Fitting a nanobody to a DUF6883 domain

A surface that mixes charges, aromatic rings and exposed backbone poses a chemical problem: a binder must cover the nonpolar parts while finding partners for the polar groups it takes out of water. The target here, a DUF6883 domain-containing protein from Methylobacterium brachiatum, presents such a surface, made of helix, strand and loop. The binder is a nanobody of 112 residues.

Target sequence: MPYGLWPAGFEVDRRKICLYLLNSNHPRGAAKAKFFIGVGFHPDEVWHLQDALCGHAVMANYRGITVAPFGLRYLFEGPFATPRGGMRKLRSVWQRDTENAGAAKFVTAIPL

Starting nanobody: EVQLVESGGGLVQAGGSLRLSCVASGITLEGRSLAWYRQPPGNERDWVATIYGTRARYADSVKGRFTVSRDNAKNTLYLQMNSLEPEDTATYYCWDFRSNIWGQGTLVTVSS

Every structure here is computed, and every verdict on binding comes from prediction, not measurement. Residues are numbered sequentially along each chain, not by an antibody scheme.

At the start, the nanobody's CDR1 loop meets target His48 and Asp51, while CDR2 lies against target His42, Glu45, His48 and Pro83. CDR3 covers the target from His48 to Val58, along with Ala81 and Thr82, and the nanobody's framework Trp47 rests on target Arg84 and Gly85. Each mutant is compared with the parent, meaning the best design up to that point. Mutations are always in the nanobody.

The first mutation is R57F, in CDR2, where Arg57 sits close to the like charge of target Arg84. The mutant is favored by the calculation and becomes the parent. Phe57 packs against Arg84, although binder Phe97 loses contact with target His48. The likely gain is that a repulsion gives way to a ring, which can lie comfortably along an arginine side chain.

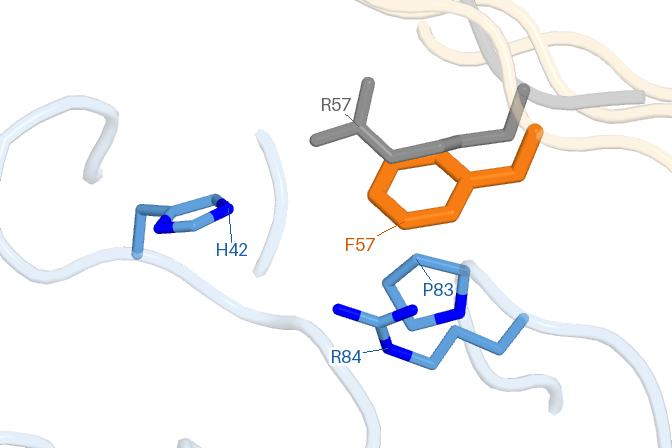
R57F beside target His42, Pro83 and Arg84, with the old side chain gray, the new one orange and target residues blue. These views use one predicted model apiece and draw its polar contacts as dashes; the text counts only contacts that most of the models share.

In CDR3, N100T replaces an asparagine that hydrogen bonds to the backbone of target Gly55 and touches both Gly55 and Val58. The change is predicted to be neutral, so Asn100 stays. Threonine keeps only the packing on Gly55, and binder Arg98 loses its backbone hydrogen bond to that residue. These interactions apparently count for little here.

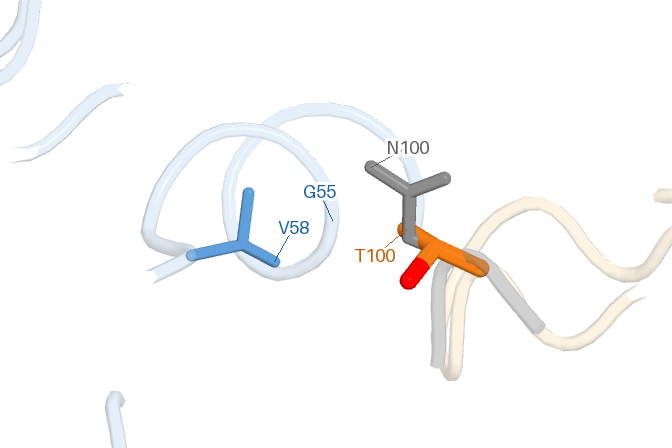
N100T with target Gly55 and Val58.

Gly53 of CDR2 only grazes target His48. The G53N mutant is expected to reduce affinity and is set aside. Asn53 reaches target Trp47, but the added contact does not pay, perhaps because the loop needs the small size or backbone freedom of glycine.

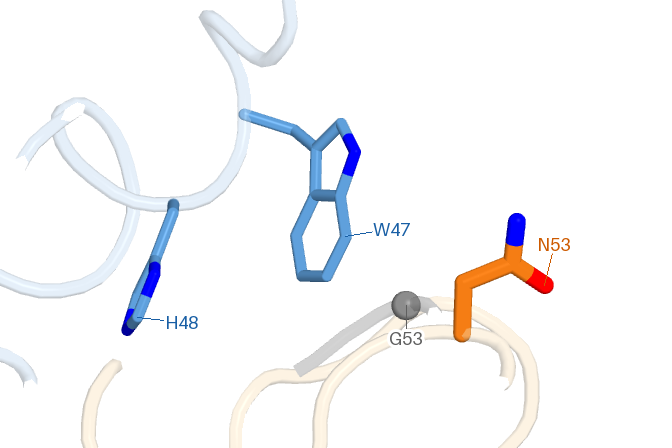
G53N with target Trp47 and His48.

Y52G removes the neighboring tyrosine, which packs on target Glu45, His48 and Pro83. This is predicted to be beneficial, and the mutant is the new parent. Gly52 merely brushes target Glu45, Trp47 and His48, but binder Thr54 now hydrogen bonds to Glu45 through both backbone and side chain. The ring may have been keeping the loop from settling against the target.

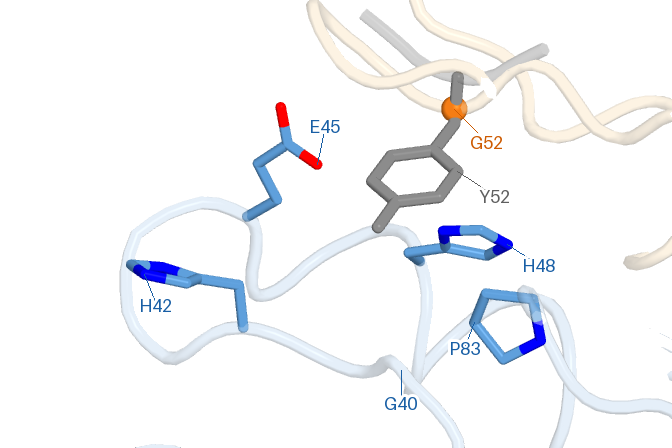
Y52G with target Gly40, His42, Glu45, His48 and Pro83.

Phe97 of CDR3 lies on target Asp51, Ala52, Ala81 and Thr82, and F97D puts a carboxylate in its place. The mutant is strongly disfavored by the calculation, which finds no reliable way to dock it. Aspartate would give up the nonpolar contact and bring a negative charge next to Asp51, and either could account for the result.

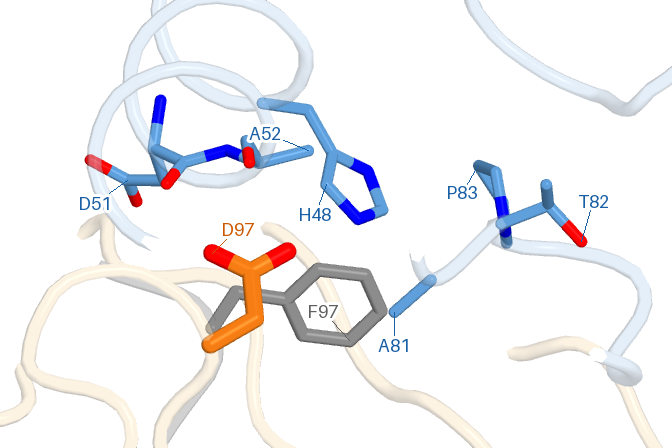
F97D laid onto the parent's pose, with target His48, Asp51, Ala52, Ala81, Thr82 and Pro83.

In CDR2, Arg55 packs on target His42 and Glu45, with a hydrogen bond to the histidine and a salt bridge to the glutamate. R55Y is predicted to be highly deleterious. Tyrosine still touches Glu45, and it packs on and hydrogen bonds to target His48, but the salt bridge and the hold on His42 are gone. Binder Gly31 also loses a backbone hydrogen bond to target Trp47. New contacts from binder Ser33 and Thr54 evidently do not compensate.

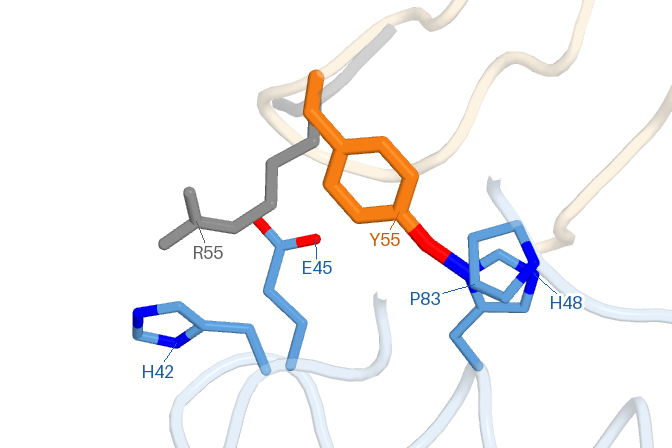
R55Y with target His42, Glu45, His48 and Pro83.

R55D reverses the charge of that same partner of His42 and Glu45. It is expected to reduce affinity sharply. Asp55 makes none of the arginine's contacts and lies near Glu45, so an attraction has probably become a repulsion. Binder Ser33 again gains a hydrogen bond to target His48, and Gly31 again loses its own.

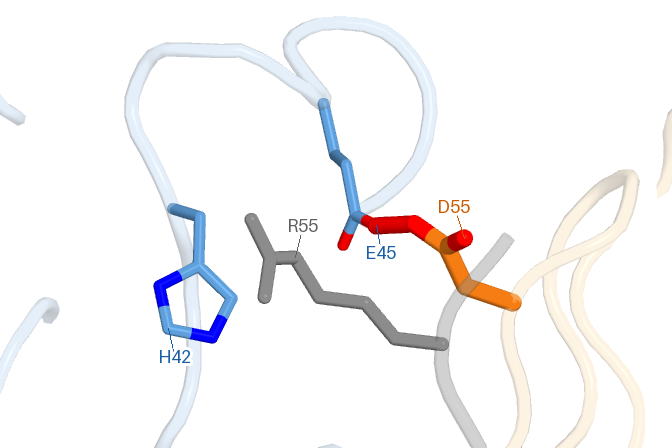
R55D with target His42 and Glu45.

Thr50, at the start of CDR2, packs on target Pro83 and hydrogen bonds to its backbone. T50G is predicted to be very harmful. Glycine keeps no lasting contact with the target, which suggests that this small side chain is an anchor, suited to Pro83 because it offers both a hydroxyl and a methyl group.

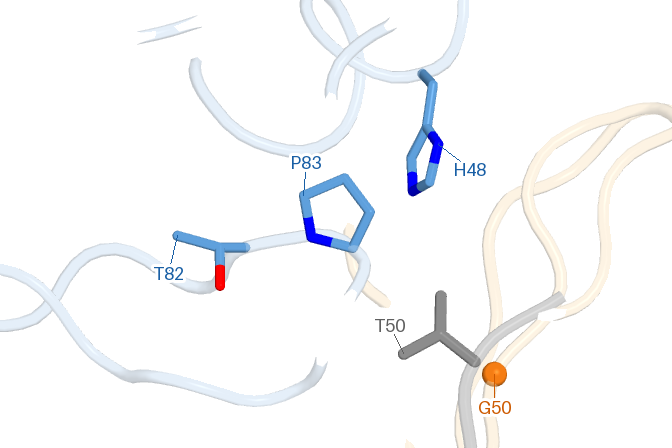
T50G with target His48, Thr82 and Pro83.

F97M places a flexible nonpolar chain where the ring meets target Asp51, Ala52, Ala81 and Thr82. The calculation disfavors it. Methionine packs on target His48, Asp51 and Ala52 but misses Ala81 and Thr82. It seems to serve the helix without spanning the gap to the strand.

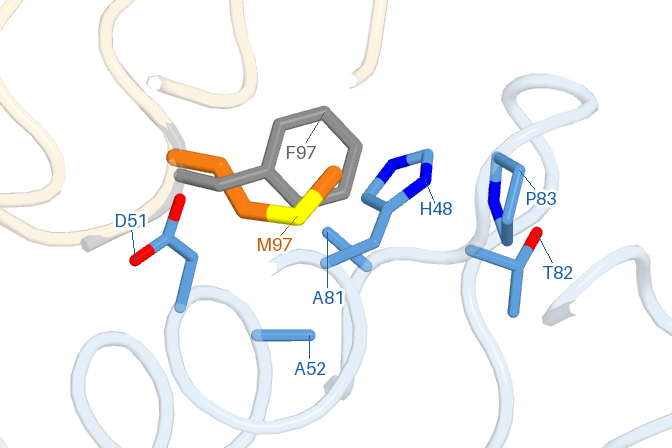
F97M with target His48, Asp51, Ala52, Ala81, Thr82 and Pro83.

R55N exchanges the arginine on target His42 and Glu45 for a short, neutral amide. This is predicted to be deleterious, though less so than tyrosine or aspartate, and Arg55 is retained. Asn55 scarcely reaches Glu45. Since none of these replacements matches arginine, its length and positive charge together are the likely advantage.

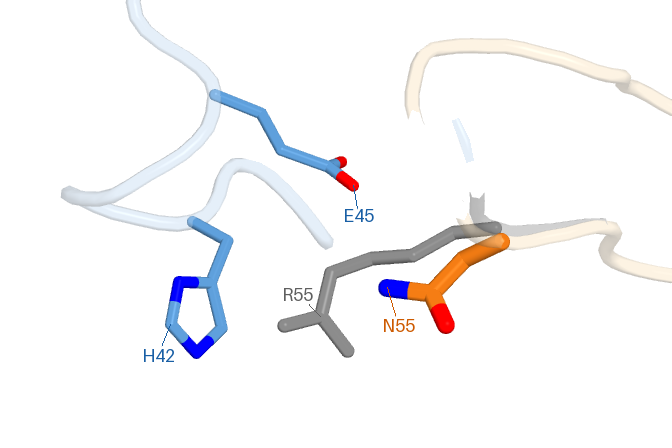
R55N with target His42 and Glu45.

Next comes T54F, at the CDR2 threonine whose backbone and side chain both hydrogen bond to target Glu45. It is expected to enhance affinity and is carried forward. The side-chain bond disappears while the backbone bond survives. Binder Gly52 and Arg55 gain backbone hydrogen bonds to target Trp47 and Glu45, respectively, as Gly31 loses its bond to Trp47. The benefit may come from a better seating of the loop more than from the ring itself.

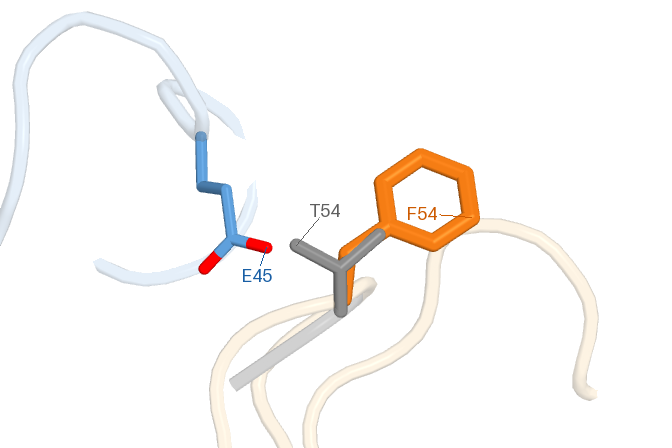
T54F with target Glu45.

Ser33 of CDR1 packs on target His48 and Asp51 and hydrogen bonds to Asp51 through backbone and side chain. The calculation heavily disfavors S33D and yields no trustworthy complex. A plausible reason is that a hydroxyl able to donate a hydrogen bond to Asp51 becomes a larger group that repels it.

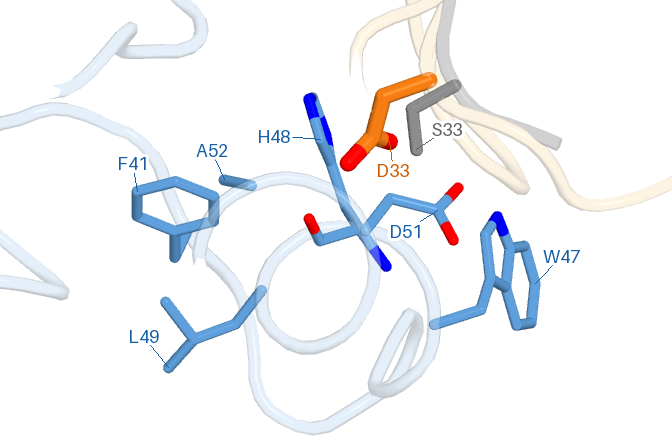
S33D laid onto the parent's pose, with target Phe41, Trp47, His48, Leu49, Asp51 and Ala52.

F54W enlarges the ring at a position where Phe54 holds target Glu45 through its backbone. The mutation is predicted to be harmful, and Phe54 remains. Tryptophan keeps that bond, adds another to Glu45, and packs on target Glu45 and Trp47. These contacts do not explain the loss, and they show that a fuller interface need not be a better one.

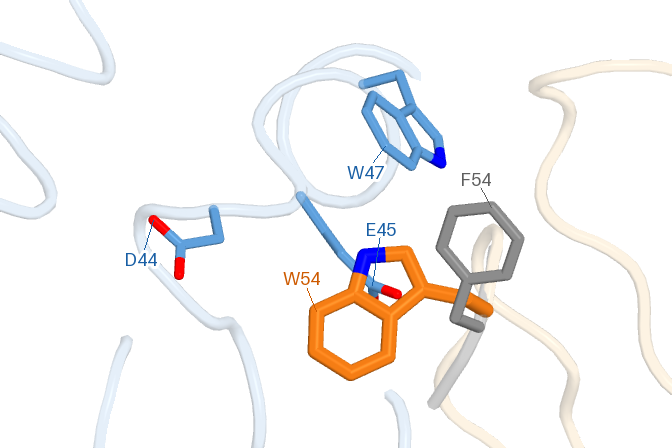
F54W with target Asp44, Glu45 and Trp47.

In CDR1, G31L adds a side chain to a glycine in only faint contact with target Trp47 and Asp51. The mutation is predicted to be helpful and joins the parent. Leu31 packs on Trp47, so the gain probably comes from covering part of that indole ring.

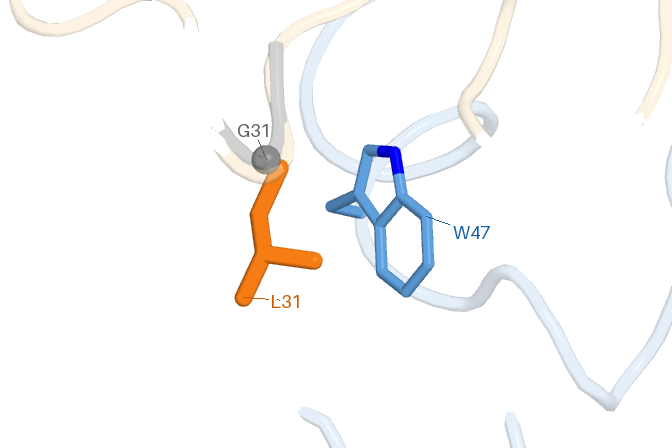
G31L with target Trp47.

In this parent, Phe97 touches target His48 as well as Asp51, Ala52, Ala81 and Thr82. F97L is expected to reduce affinity greatly. Leucine makes only glancing contact with target His48, Asp51 and Gly55. Binder Phe57 also leaves target Gly40, and Asn100 loses its hydrogen bond to Gly55. A side chain that underfills this site appears to loosen other parts of the interface.

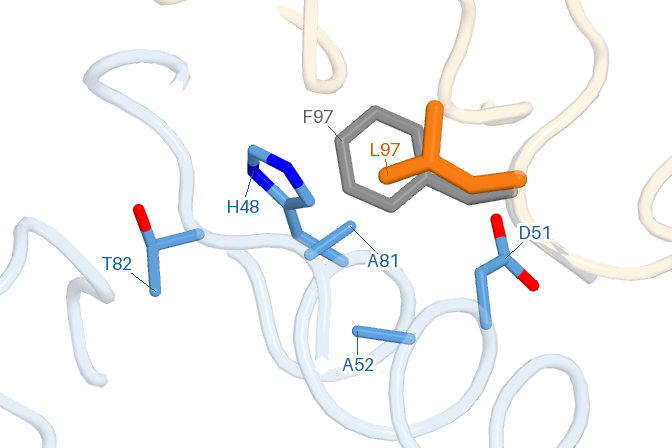
F97L with target His48, Asp51, Ala52, Ala81 and Thr82.

L31D puts a charge in place of the leucine lying on target Trp47. It is predicted to be harmless but no improvement, so the parent keeps Leu31. Aspartate also packs on Trp47, and binder Gly53 gains a backbone hydrogen bond to target Glu45. Position 31 thus seems to benefit from a side chain that reaches the ring, whether or not it is hydrophobic.

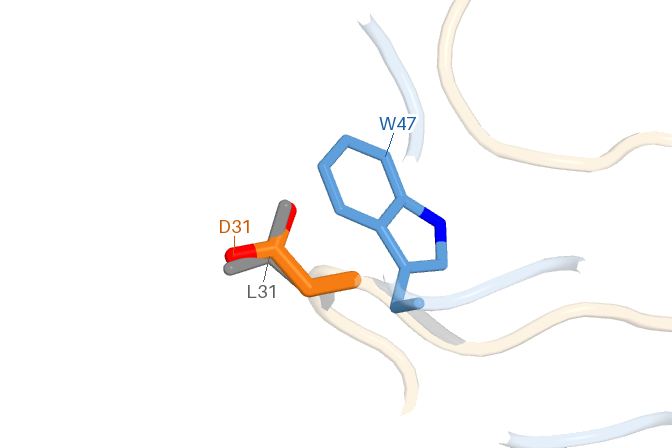
L31D with target Trp47.

The adjacent Arg32 has only marginal contact with target Trp47 and Asp51. R32M is predicted to be severely deleterious, with no dependable binding pose. So little direct contact cannot explain this. The arginine may support the shape of CDR1, or offset the target's nearby negative charge from a distance.

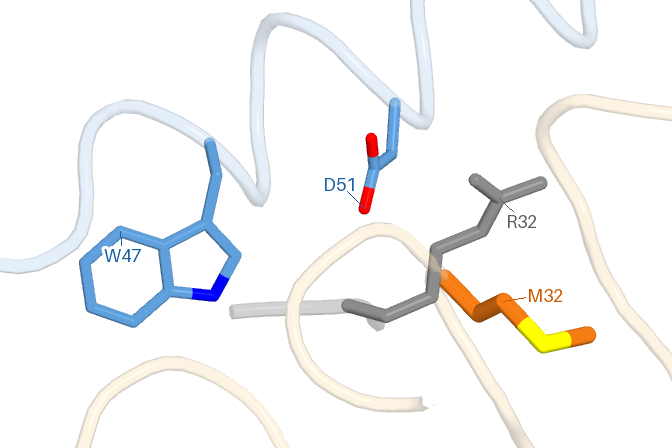
R32M laid onto the parent's pose, with target Trp47 and Asp51.

F97I brings a beta-branched side chain to the site lined by target His48, Asp51, Ala52, Ala81 and Thr82. It is disfavored by a wide margin in the calculation. Isoleucine packs only on Ala52, and binder Asn100 loses its hydrogen bond to target Gly55, although binder Trp95 picks up target Met87. As with methionine and leucine, nonpolar character seems insufficient without the breadth of the ring.

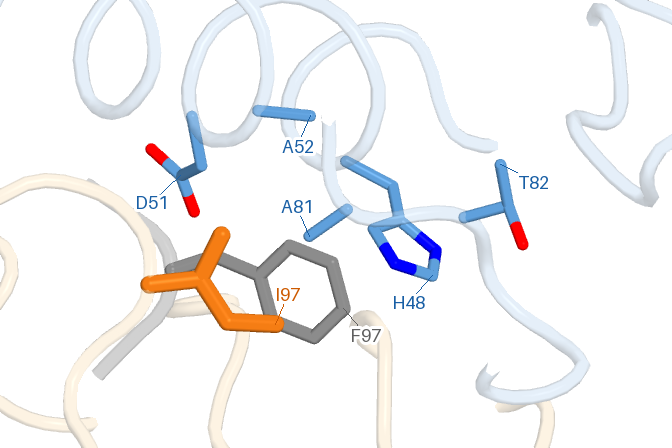
F97I with target His48, Asp51, Ala52, Ala81 and Thr82.

G53E lengthens the CDR2 glycine that now lightly touches target Glu45 and Trp47. It is predicted to be harmful and is not kept. Glu53 packs on both residues, but binder Gly52 loses its backbone hydrogen bond to Trp47, and Phe57 loses target Gly40. Repulsion from Glu45 may contribute, but neutral asparagine is also disfavored here, which points to a preference for glycine itself.

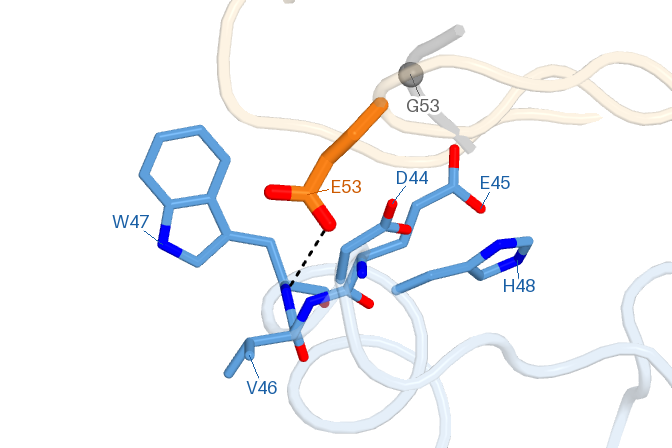
G53E with target Asp44, Glu45, Val46, Trp47 and His48.

The best design overall is therefore G31L+Y52G+T54F+R57F. It is very strongly favored over the starting nanobody by the calculation, and its interface is modelled with confidence.

Final nanobody: EVQLVESGGGLVQAGGSLRLSCVASGITLELRSLAWYRQPPGNERDWVATIGGFRAFYADSVKGRFTVSRDNAKNTLYLQMNSLEPEDTATYYCWDFRSNIWGQGTLVTVSS

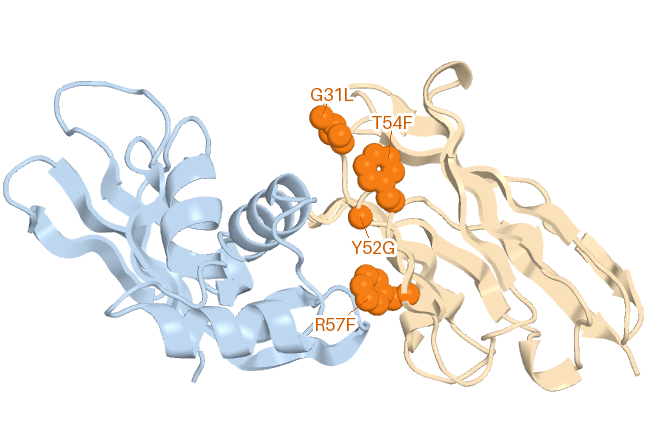
The final complex, with the target pale blue, the nanobody pale orange and the side chains that differ from the start as orange spheres.

Against this target, the predictions favor an interface built around binder Phe97, whose flat ring spans from target His48, Asp51 and Ala52 to Ala81 and Thr82. They favor small hydroxyl residues on either hand, Ser33 for target Asp51 and Thr50 for target Pro83. Binder Arg55 should stay beside target His42 and Glu45, although its salt bridge is not evident in the final model, and Arg32 should stay despite its slight contact. The salt bridge from binder Arg98 to target Asp51 and the packing of binder Trp47 and Trp95 persist but are untested.

In CDR2, the predictions favor glycines at 52 and 53, with the loop's backbone bonding to target Glu45 and Trp47. Phenylalanine suits position 54, which in the final model lies on target Trp47, and position 57, against target Gly40, Pro83 and Arg84. Position 31 does well with leucine or aspartate on target Trp47, and position 100 tolerates threonine.

The choices that the predictions argue against are acidic residues at 33, 55 or 97, close to the target's carboxylates, and arginine at 57, close to target Arg84. They also discourage aliphatic substitutes for Phe97 and extra bulk at 52 or 53, or beyond phenylalanine at 54, even when it adds contacts.